Interviewer: The site on this Dabb family protein from Bacteroidota mixes charged and greasy side chains across helices, a loop and a strand. How does a nanobody cover the nonpolar surface while still satisfying the polar groups around it?

The target sequence is: MPSEQLPATKKSTDMKEPFVHAVYFWLKEPENLEARKKFEASIKAFIQQSAYVRSSHIGTPAPTSRPVIDSSYSYSLVVTFDSKEDQDKYQEEPVHLKFIEECKELWEKVVVYDSIVLGNEK

The starting nanobody is: QVQLQESGGGSVQAGGSLKLSCAASGRTSTILDMGWFRQAPGQDREFVATILWTGQPYYADSVKGRFTISRDNAKNTGYLQMNSLKPEDTAVYYCAAGHRYGGRSEGEYKYWGQGTQVTVSS

Predicted structure:
Amino acid sequence: MPSEQLPATKKSTDMKEPFVHAVYFWLKEPENLEARKKFEASIKAFIQQSAYVRSSHIGTPAPTSRPVIDSSYSYSLVVTFDSKEDQDKYQEEPVHLKFIEECKELWEKVVVYDSIVLGNEK
Amino acid sequence: QVQLQESGGGSVQAGGSLKLSCAASGRTSTILDMGWFRQAPGQDREFVATILWTGQPYYADSVKGRFTISRDNAKNTGYLQMNSLKPEDTAVYYCAAGHRYGGRSEGEYKYWGQGTQVTVSS
Repeated sequence: MPSEQLPATKKSTDMKEPFVHAVYFWLKEPENLEARKKFEASIKAFIQQSAYVRSSHIGTPAPTSRPVIDSSYSYSLVVTFDSKEDQDKYQEEPVHLKFIEECKELWEKVVVYDSIVLGNEK
Repeated sequence: QVQLQESGGGSVQAGGSLKLSCAASGRTSTILDMGWFRQAPGQDREFVATILWTGQPYYADSVKGRFTISRDNAKNTGYLQMNSLKPEDTAVYYCAAGHRYGGRSEGEYKYWGQGTQVTVSS
């Protein structure tokens, strides 16, 4: 069946979870290695211990340089949830409160983008 | 975990000023946002203003330019300076605080004060 070769099946690239919580952190002292070590240890522990986070990505600005790219932040956190209700519960978890206590004085600025999958905005 | 106590409410003539205070006690190290909501008789509770621990403020359009929100993190106290008051500003004002990066919806705040009455007469 060479002439009937099916189109290559493409893996689904859709996120399973309908709710995405994206957070960008600017540190007061972005070149301070001790501040970065403290933030990285704290955020990793928090996300690993959360009962509600389904998927996560913790990163730094990628090495890209187009004019539309804002690479001025120090860290990004992208996490997914099954619902807005689970994101609400995540905000109140003891591990989240600990992360706040450990890190909020390191932050100069934080920006949040919350989104839901298209067709589930109700 | 956190208790909020408003003060500074009262009666004033239109065009006058009042300054509300909100003192937080308990585990205040977990607070990121402090805000003010208000409720007139027969109305839903409405967002007035919120301020992040960084000092970044956000206002409802109806109060922008007349009200100023501030906070003193050392005293764990938030303030709402209300200038050019109008009869339609008459309401019970509630202090709110939470573990989020600010919000316009009452459901995004975990802790609430008991409210303080503001009455603006014509």

Designer: It uses all three binding loops: CDR1 meets the helical surface around target Glu101, CDR2 reaches target Trp107, and CDR3 spans from target Asp88 to Val112. Numbering is sequential along each chain, with no antibody scheme. Every structure and outcome here is computed by prediction, not measured.

Interviewer: What happens with binder leucine 32 to tyrosine in CDR1, plus arginine 100 to leucine in CDR3?

Designer: The calculation strongly disfavors this mutant against the start, our current lead. Binder Leu32 rests against target Ile100 and Lys104. Binder Arg100 forms a salt bridge with target Asp88, hydrogen bonds to Gln87 and touches Gln91. Tyrosine adds bulk and leucine cannot make those polar bonds, but the mutant has no reliable placement, and either change could be responsible.

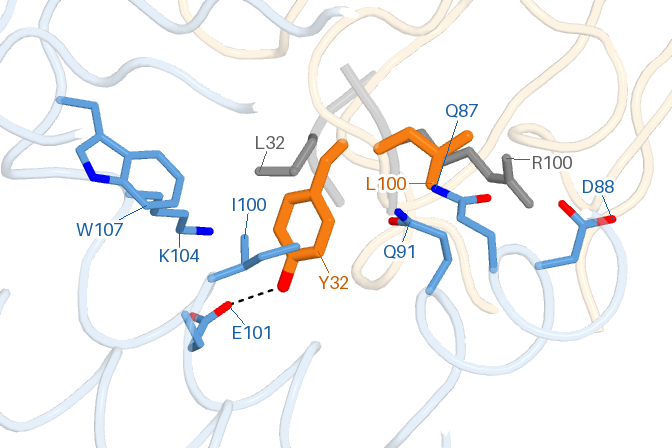
Leucine 32 to tyrosine and arginine 100 to leucine, with old side chains gray, new ones orange, and target residues, including Asp88 and Ile100, blue. Dashes in these pictures mark polar contacts in a single prediction; the description keeps to bonds found in a majority of the models.

Interviewer: And histidine 99 to asparagine with tyrosine 101 to phenylalanine, both in CDR3?

Designer: That pair is disfavored. Binder Asn99 keeps histidine's contact with target Leu97 and adds a hydrogen bond to the Gln91 backbone. Binder Phe101 retains target Val110 and Val112 and gains Val23 and Trp107. Among other shifts, however, binder Trp53 loses its packing against target Trp107 and Val110, which may offset those gains.

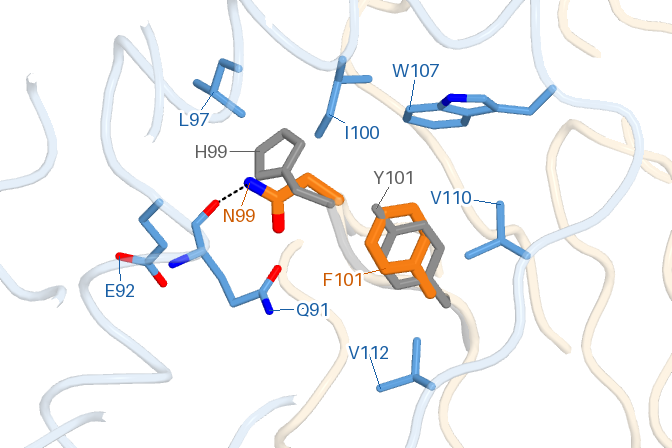
Histidine 99 to asparagine and tyrosine 101 to phenylalanine, with target Gln91, Leu97 and Val110.

Interviewer: What about serine 29 to methionine in CDR1, with arginine 100 to leucine?

Designer: It is heavily disfavored, and its position on the target is uncertain. Binder Ser29 hydrogen bonds to target Glu101, which methionine's side chain cannot do. Both changes remove a partner for a target carboxylate, a plausible shared cost.

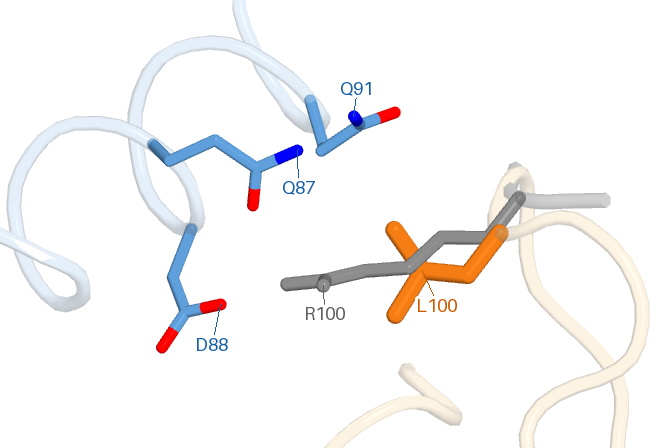
Arginine 100 to leucine, overlaid on the lead's pose beside target Gln87, Asp88 and Gln91.

Interviewer: How does histidine 99 to arginine fare alone?

Designer: The calculation disfavors it sharply. Binder His99 lies against target Leu97, and no dependable complex emerges with arginine. A long, charged chain may fit poorly where a compact ring sits.

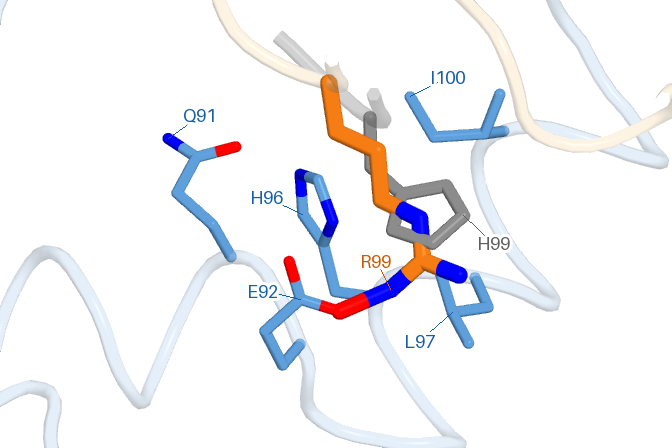
Histidine 99 to arginine, near target Gln91, His96 and Leu97.

Interviewer: Take leucine 32 to glutamine with tyrosine 101 to phenylalanine.

Designer: This is strongly disfavored, with no clear docking arrangement. Glutamine would bring a polar amide beside target Ile100, while phenylalanine removes a hydroxyl from the ring touching target Val110 and Val112. This mutant cannot separate the two effects.

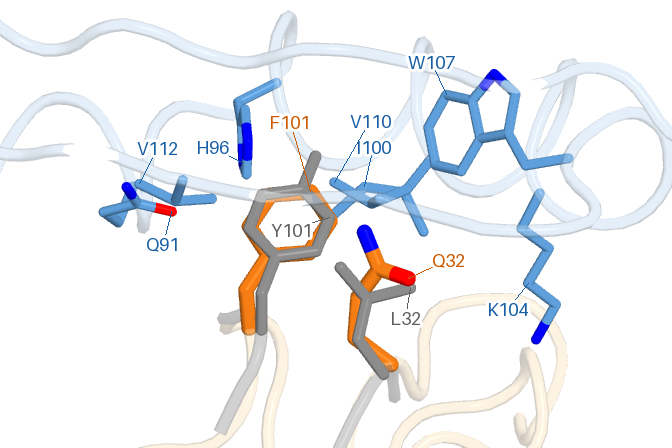
Leucine 32 to glutamine and tyrosine 101 to phenylalanine, with target Ile100, Lys104 and Val110.

Interviewer: What of threonine 30 to tyrosine in CDR1 and lysine 110 to tyrosine in CDR3?

Designer: Together they are disfavored by a wide margin. Binder Thr30 nestles against target Leu97 and Glu101, and binder Lys110 pairs with the charge of target Glu92. Either large ring might be hard to accommodate, though the modelled complex is too uncertain to tell.

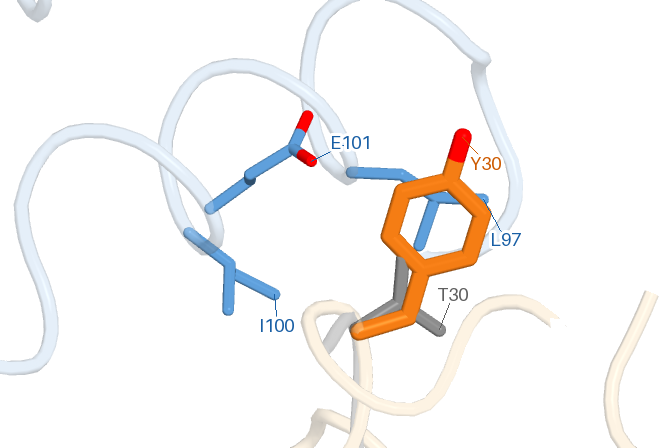
Threonine 30 to tyrosine, beside target Leu97, Ile100 and Glu101.

Interviewer: And arginine 27 to tyrosine with isoleucine 31 to alanine, both in CDR1?

Designer: The calculation strongly disfavors them and cannot place the mutant reliably. Tyrosine lacks the charge for binder Arg27's salt bridge to target Glu101. Binder Ile31 hydrogen bonds to target Lys104 through its backbone, which alanine also has, so any cost there may involve loop shape.

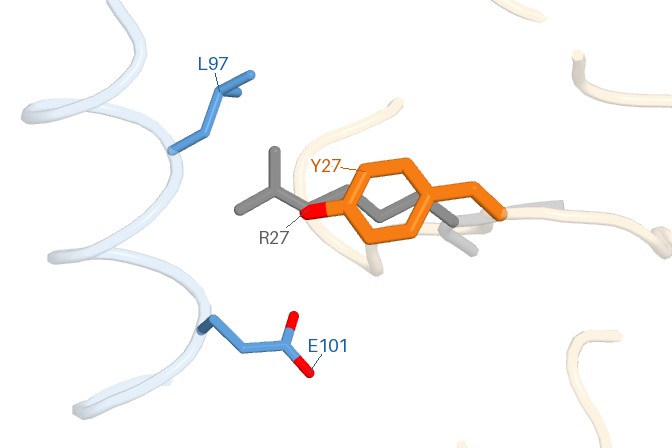
Arginine 27 to tyrosine, with target Leu97 and Glu101.

Interviewer: What does lysine 110 to arginine do?

Designer: It is neither favored nor disfavored, so the current lead keeps lysine. Arginine preserves both the packing and the salt bridge with target Glu92, apparently an even exchange between long, positive side chains.

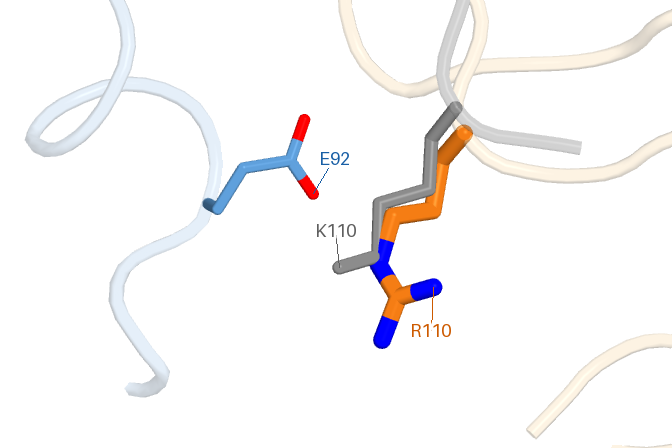
Lysine 110 to arginine, beside target Glu92.

Interviewer: How about isoleucine 31 to tryptophan with leucine 32 to aspartate?

Designer: That mutant is greatly disfavored and lacks a trustworthy pose. Tryptophan could disturb the backbone that bonds to target Lys104, and aspartate would replace leucine's greasy contact with target Ile100 with a charge.

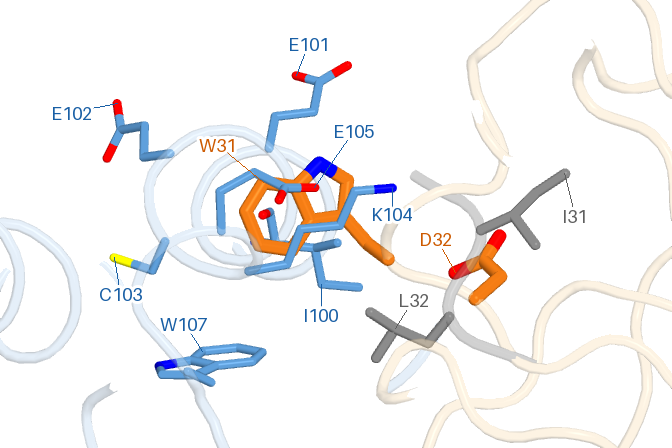
Isoleucine 31 to tryptophan and leucine 32 to aspartate, superimposed on the lead's pose near target Ile100 and Lys104.

Interviewer: And tyrosine 101 to phenylalanine by itself?

Designer: The calculation is indifferent, and tyrosine stays. The ring still touches target Val110 and Val112 and adds Trp107, while binder Lys110 loses its packing against target Glu92. The hydroxyl seems dispensable, which casts suspicion on the accompanying changes in the earlier phenylalanine mutants.

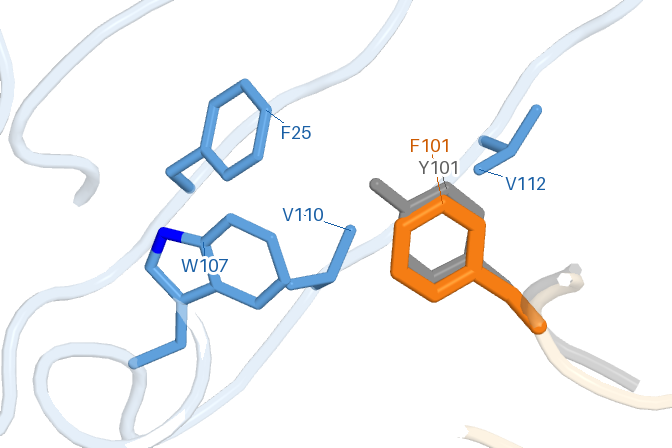
Tyrosine 101 to phenylalanine, among target Phe25, Trp107, Val110 and Val112.

Interviewer: What about leucine 32 to aspartate alone?

Designer: It is strongly disfavored, with no credible placement. Leucine's neighbor, target Lys104, might seem to invite an acid, but much of lysine is hydrocarbon. With target Ile100, it probably forms a nonpolar patch where stripping water from a carboxylate is costly.

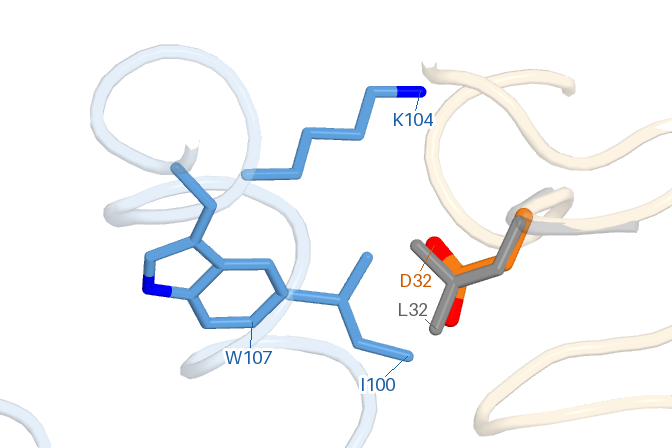
Leucine 32 to aspartate, overlaid on the lead's pose with target Ile100, Lys104 and Trp107.

Interviewer: Consider isoleucine 31 to threonine with tyrosine 101 to tryptophan.

Designer: The calculation disfavors this heavily and leaves the pose unresolved. Threonine could in principle keep the backbone bond to target Lys104 but may alter the loop, and tryptophan may crowd target Val110 and Val112. Neither explanation is isolated.

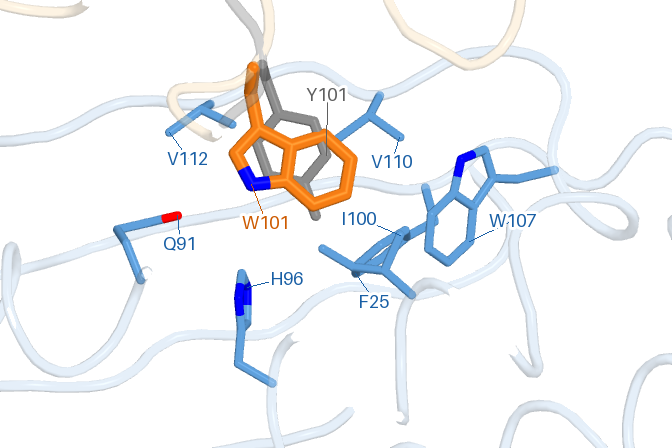
Tyrosine 101 to tryptophan, near target Trp107, Val110 and Val112.

Interviewer: And leucine 32 to glutamine on its own?

Designer: This too is strongly disfavored, without a convincing complex. Glutamine is uncharged, so charge alone cannot explain the trouble at this position. The patch at target Ile100 and Lys104 appears to prefer leucine's branched hydrocarbon.

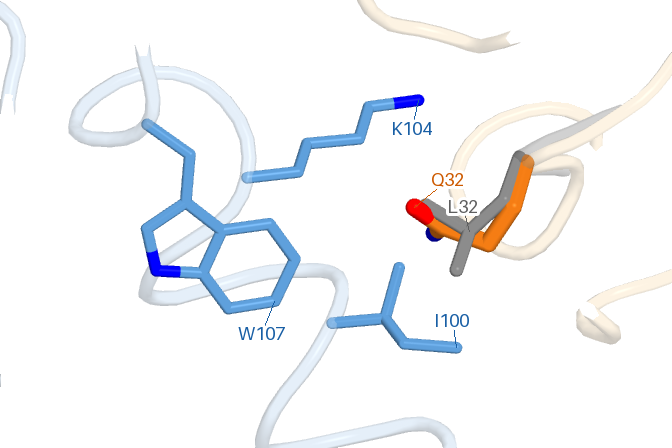
Leucine 32 to glutamine, placed on the lead's pose beside target Ile100, Lys104 and Trp107.

Interviewer: What follows from tryptophan 53 to leucine in CDR2, with histidine 99 to asparagine?

Designer: The pair is sharply disfavored, and its geometry is uncertain. Binder Trp53 lies against target Lys104, Trp107 and Val110 and hydrogen bonds to the Lys104 backbone. Leucine offers less surface and no side-chain donor, but losing the histidine ring beside target Leu97 may also contribute.

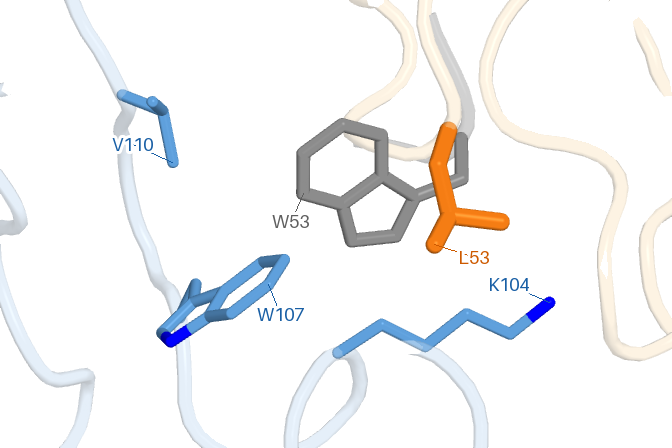
Tryptophan 53 to leucine, overlaid on the lead's pose with target Lys104, Trp107 and Val110.

Interviewer: How does lysine 110 to threonine fare?

Designer: The calculation favors it, and it becomes the current lead. Binder Thr110 still touches target Glu92, with a hydrogen bond replacing the salt bridge. Positive charge is apparently unnecessary here. A short polar side chain may give up less freedom on contact than lysine or arginine does.

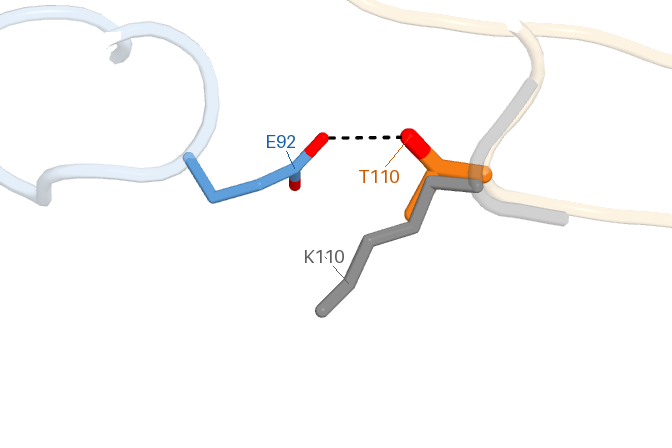
Lysine 110 to threonine, beside target Glu92.

Interviewer: On that lead, what does tyrosine 101 to phenylalanine do?

Designer: Again the calculation has no real preference, so the change is not kept. Phenylalanine holds on to target Val110 and Val112 and adds Trp107, showing that an extra contact need not improve a prediction.

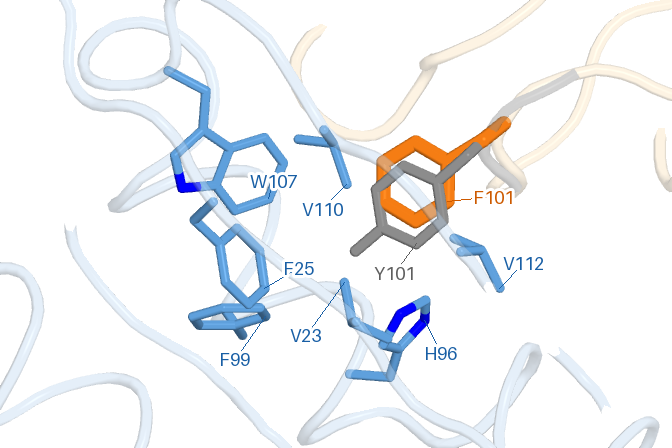
Tyrosine 101 to phenylalanine, with target Val23, Trp107, Val110 and Val112.

Interviewer: And histidine 99 to asparagine alone?

Designer: It is strongly disfavored. In the current lead, binder His99 touches target Leu97 and Ile100. Asparagine keeps the former, loses the latter and hydrogen bonds to the target's Gln91 backbone. As the arginine mutant also suggests, the ring's fit may matter more than polar bonding.

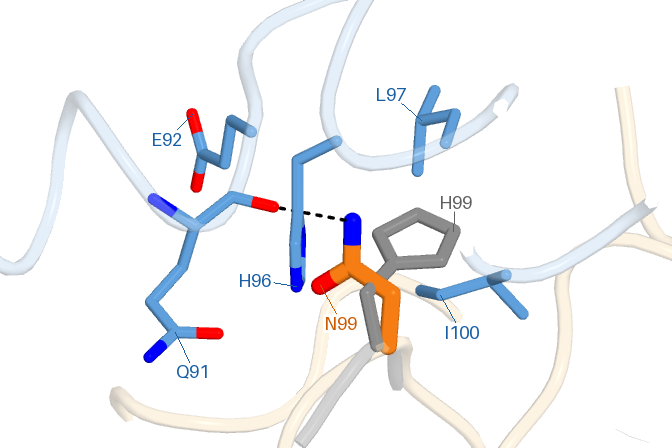
Histidine 99 to asparagine, near target Gln91, Leu97 and Ile100.

Interviewer: What about threonine 54 to asparagine in CDR2, with tyrosine 101 to isoleucine?

Designer: This mutant is favored by the calculation and becomes the current lead. Binder Thr54 only grazes target Trp107 and Glu108, whereas asparagine hydrogen bonds to the Glu108 backbone. Binder Ile101 keeps target Val110 but gives up Val112. The new bond may help, or a smaller hydrophobic side chain may fit better, so the credit belongs to the pair.

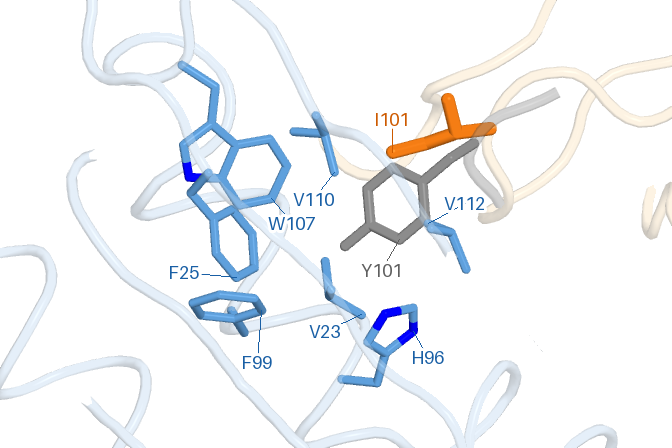
Tyrosine 101 to isoleucine, among target Phe25, Trp107, Val110 and Val112.

Interviewer: Which design comes out best overall?

Designer: The one carrying lysine 110 to threonine, threonine 54 to asparagine and tyrosine 101 to isoleucine. The calculation strongly favors it over the start, and its interface is confidently predicted.

Its sequence is: QVQLQESGGGSVQAGGSLKLSCAASGRTSTILDMGWFRQAPGQDREFVATILWNGQPYYADSVKGRFTISRDNAKNTGYLQMNSLKPEDTAVYYCAAGHRIGGRSEGEYTYWGQGTQVTVSS

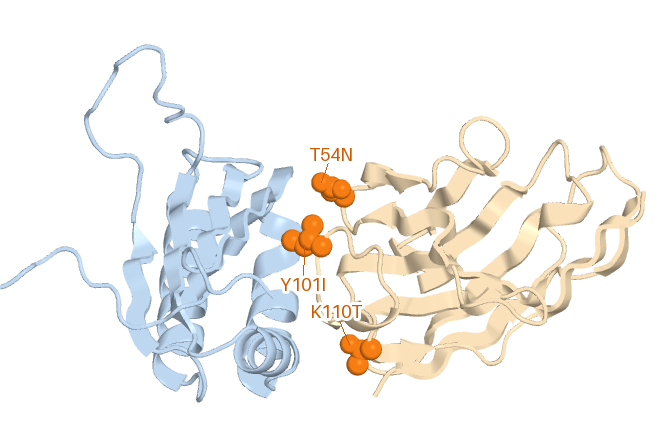
The whole final complex, with the target pale blue, the binder pale orange and the changed side chains as orange spheres.

Interviewer: So what does this target want from a binder?

Designer: The predictions favor nonpolar packing bordered by polar partners. The clearest cases are binder Leu32 and the His99 ring, which together cover target Leu97, Ile100 and Lys104. Binder Trp53 adds broad packing and a bond to the target backbone. Binder Arg27 and Ser29 engage target Glu101, and binder Arg100 engages target Asp88, although the evidence for these residues and Trp53 comes only from paired changes.

The predictions also favor a short, hydrogen-bonding threonine at binder 110, facing target Glu92, and asparagine at binder 54 together with hydrophobic isoleucine at 101 along the target strand. In the binder, they argue against aspartate or glutamine at 32, against arginine or asparagine at 99 and, less certainly, against adding bulky aromatics to CDR1 or replacing Ile31.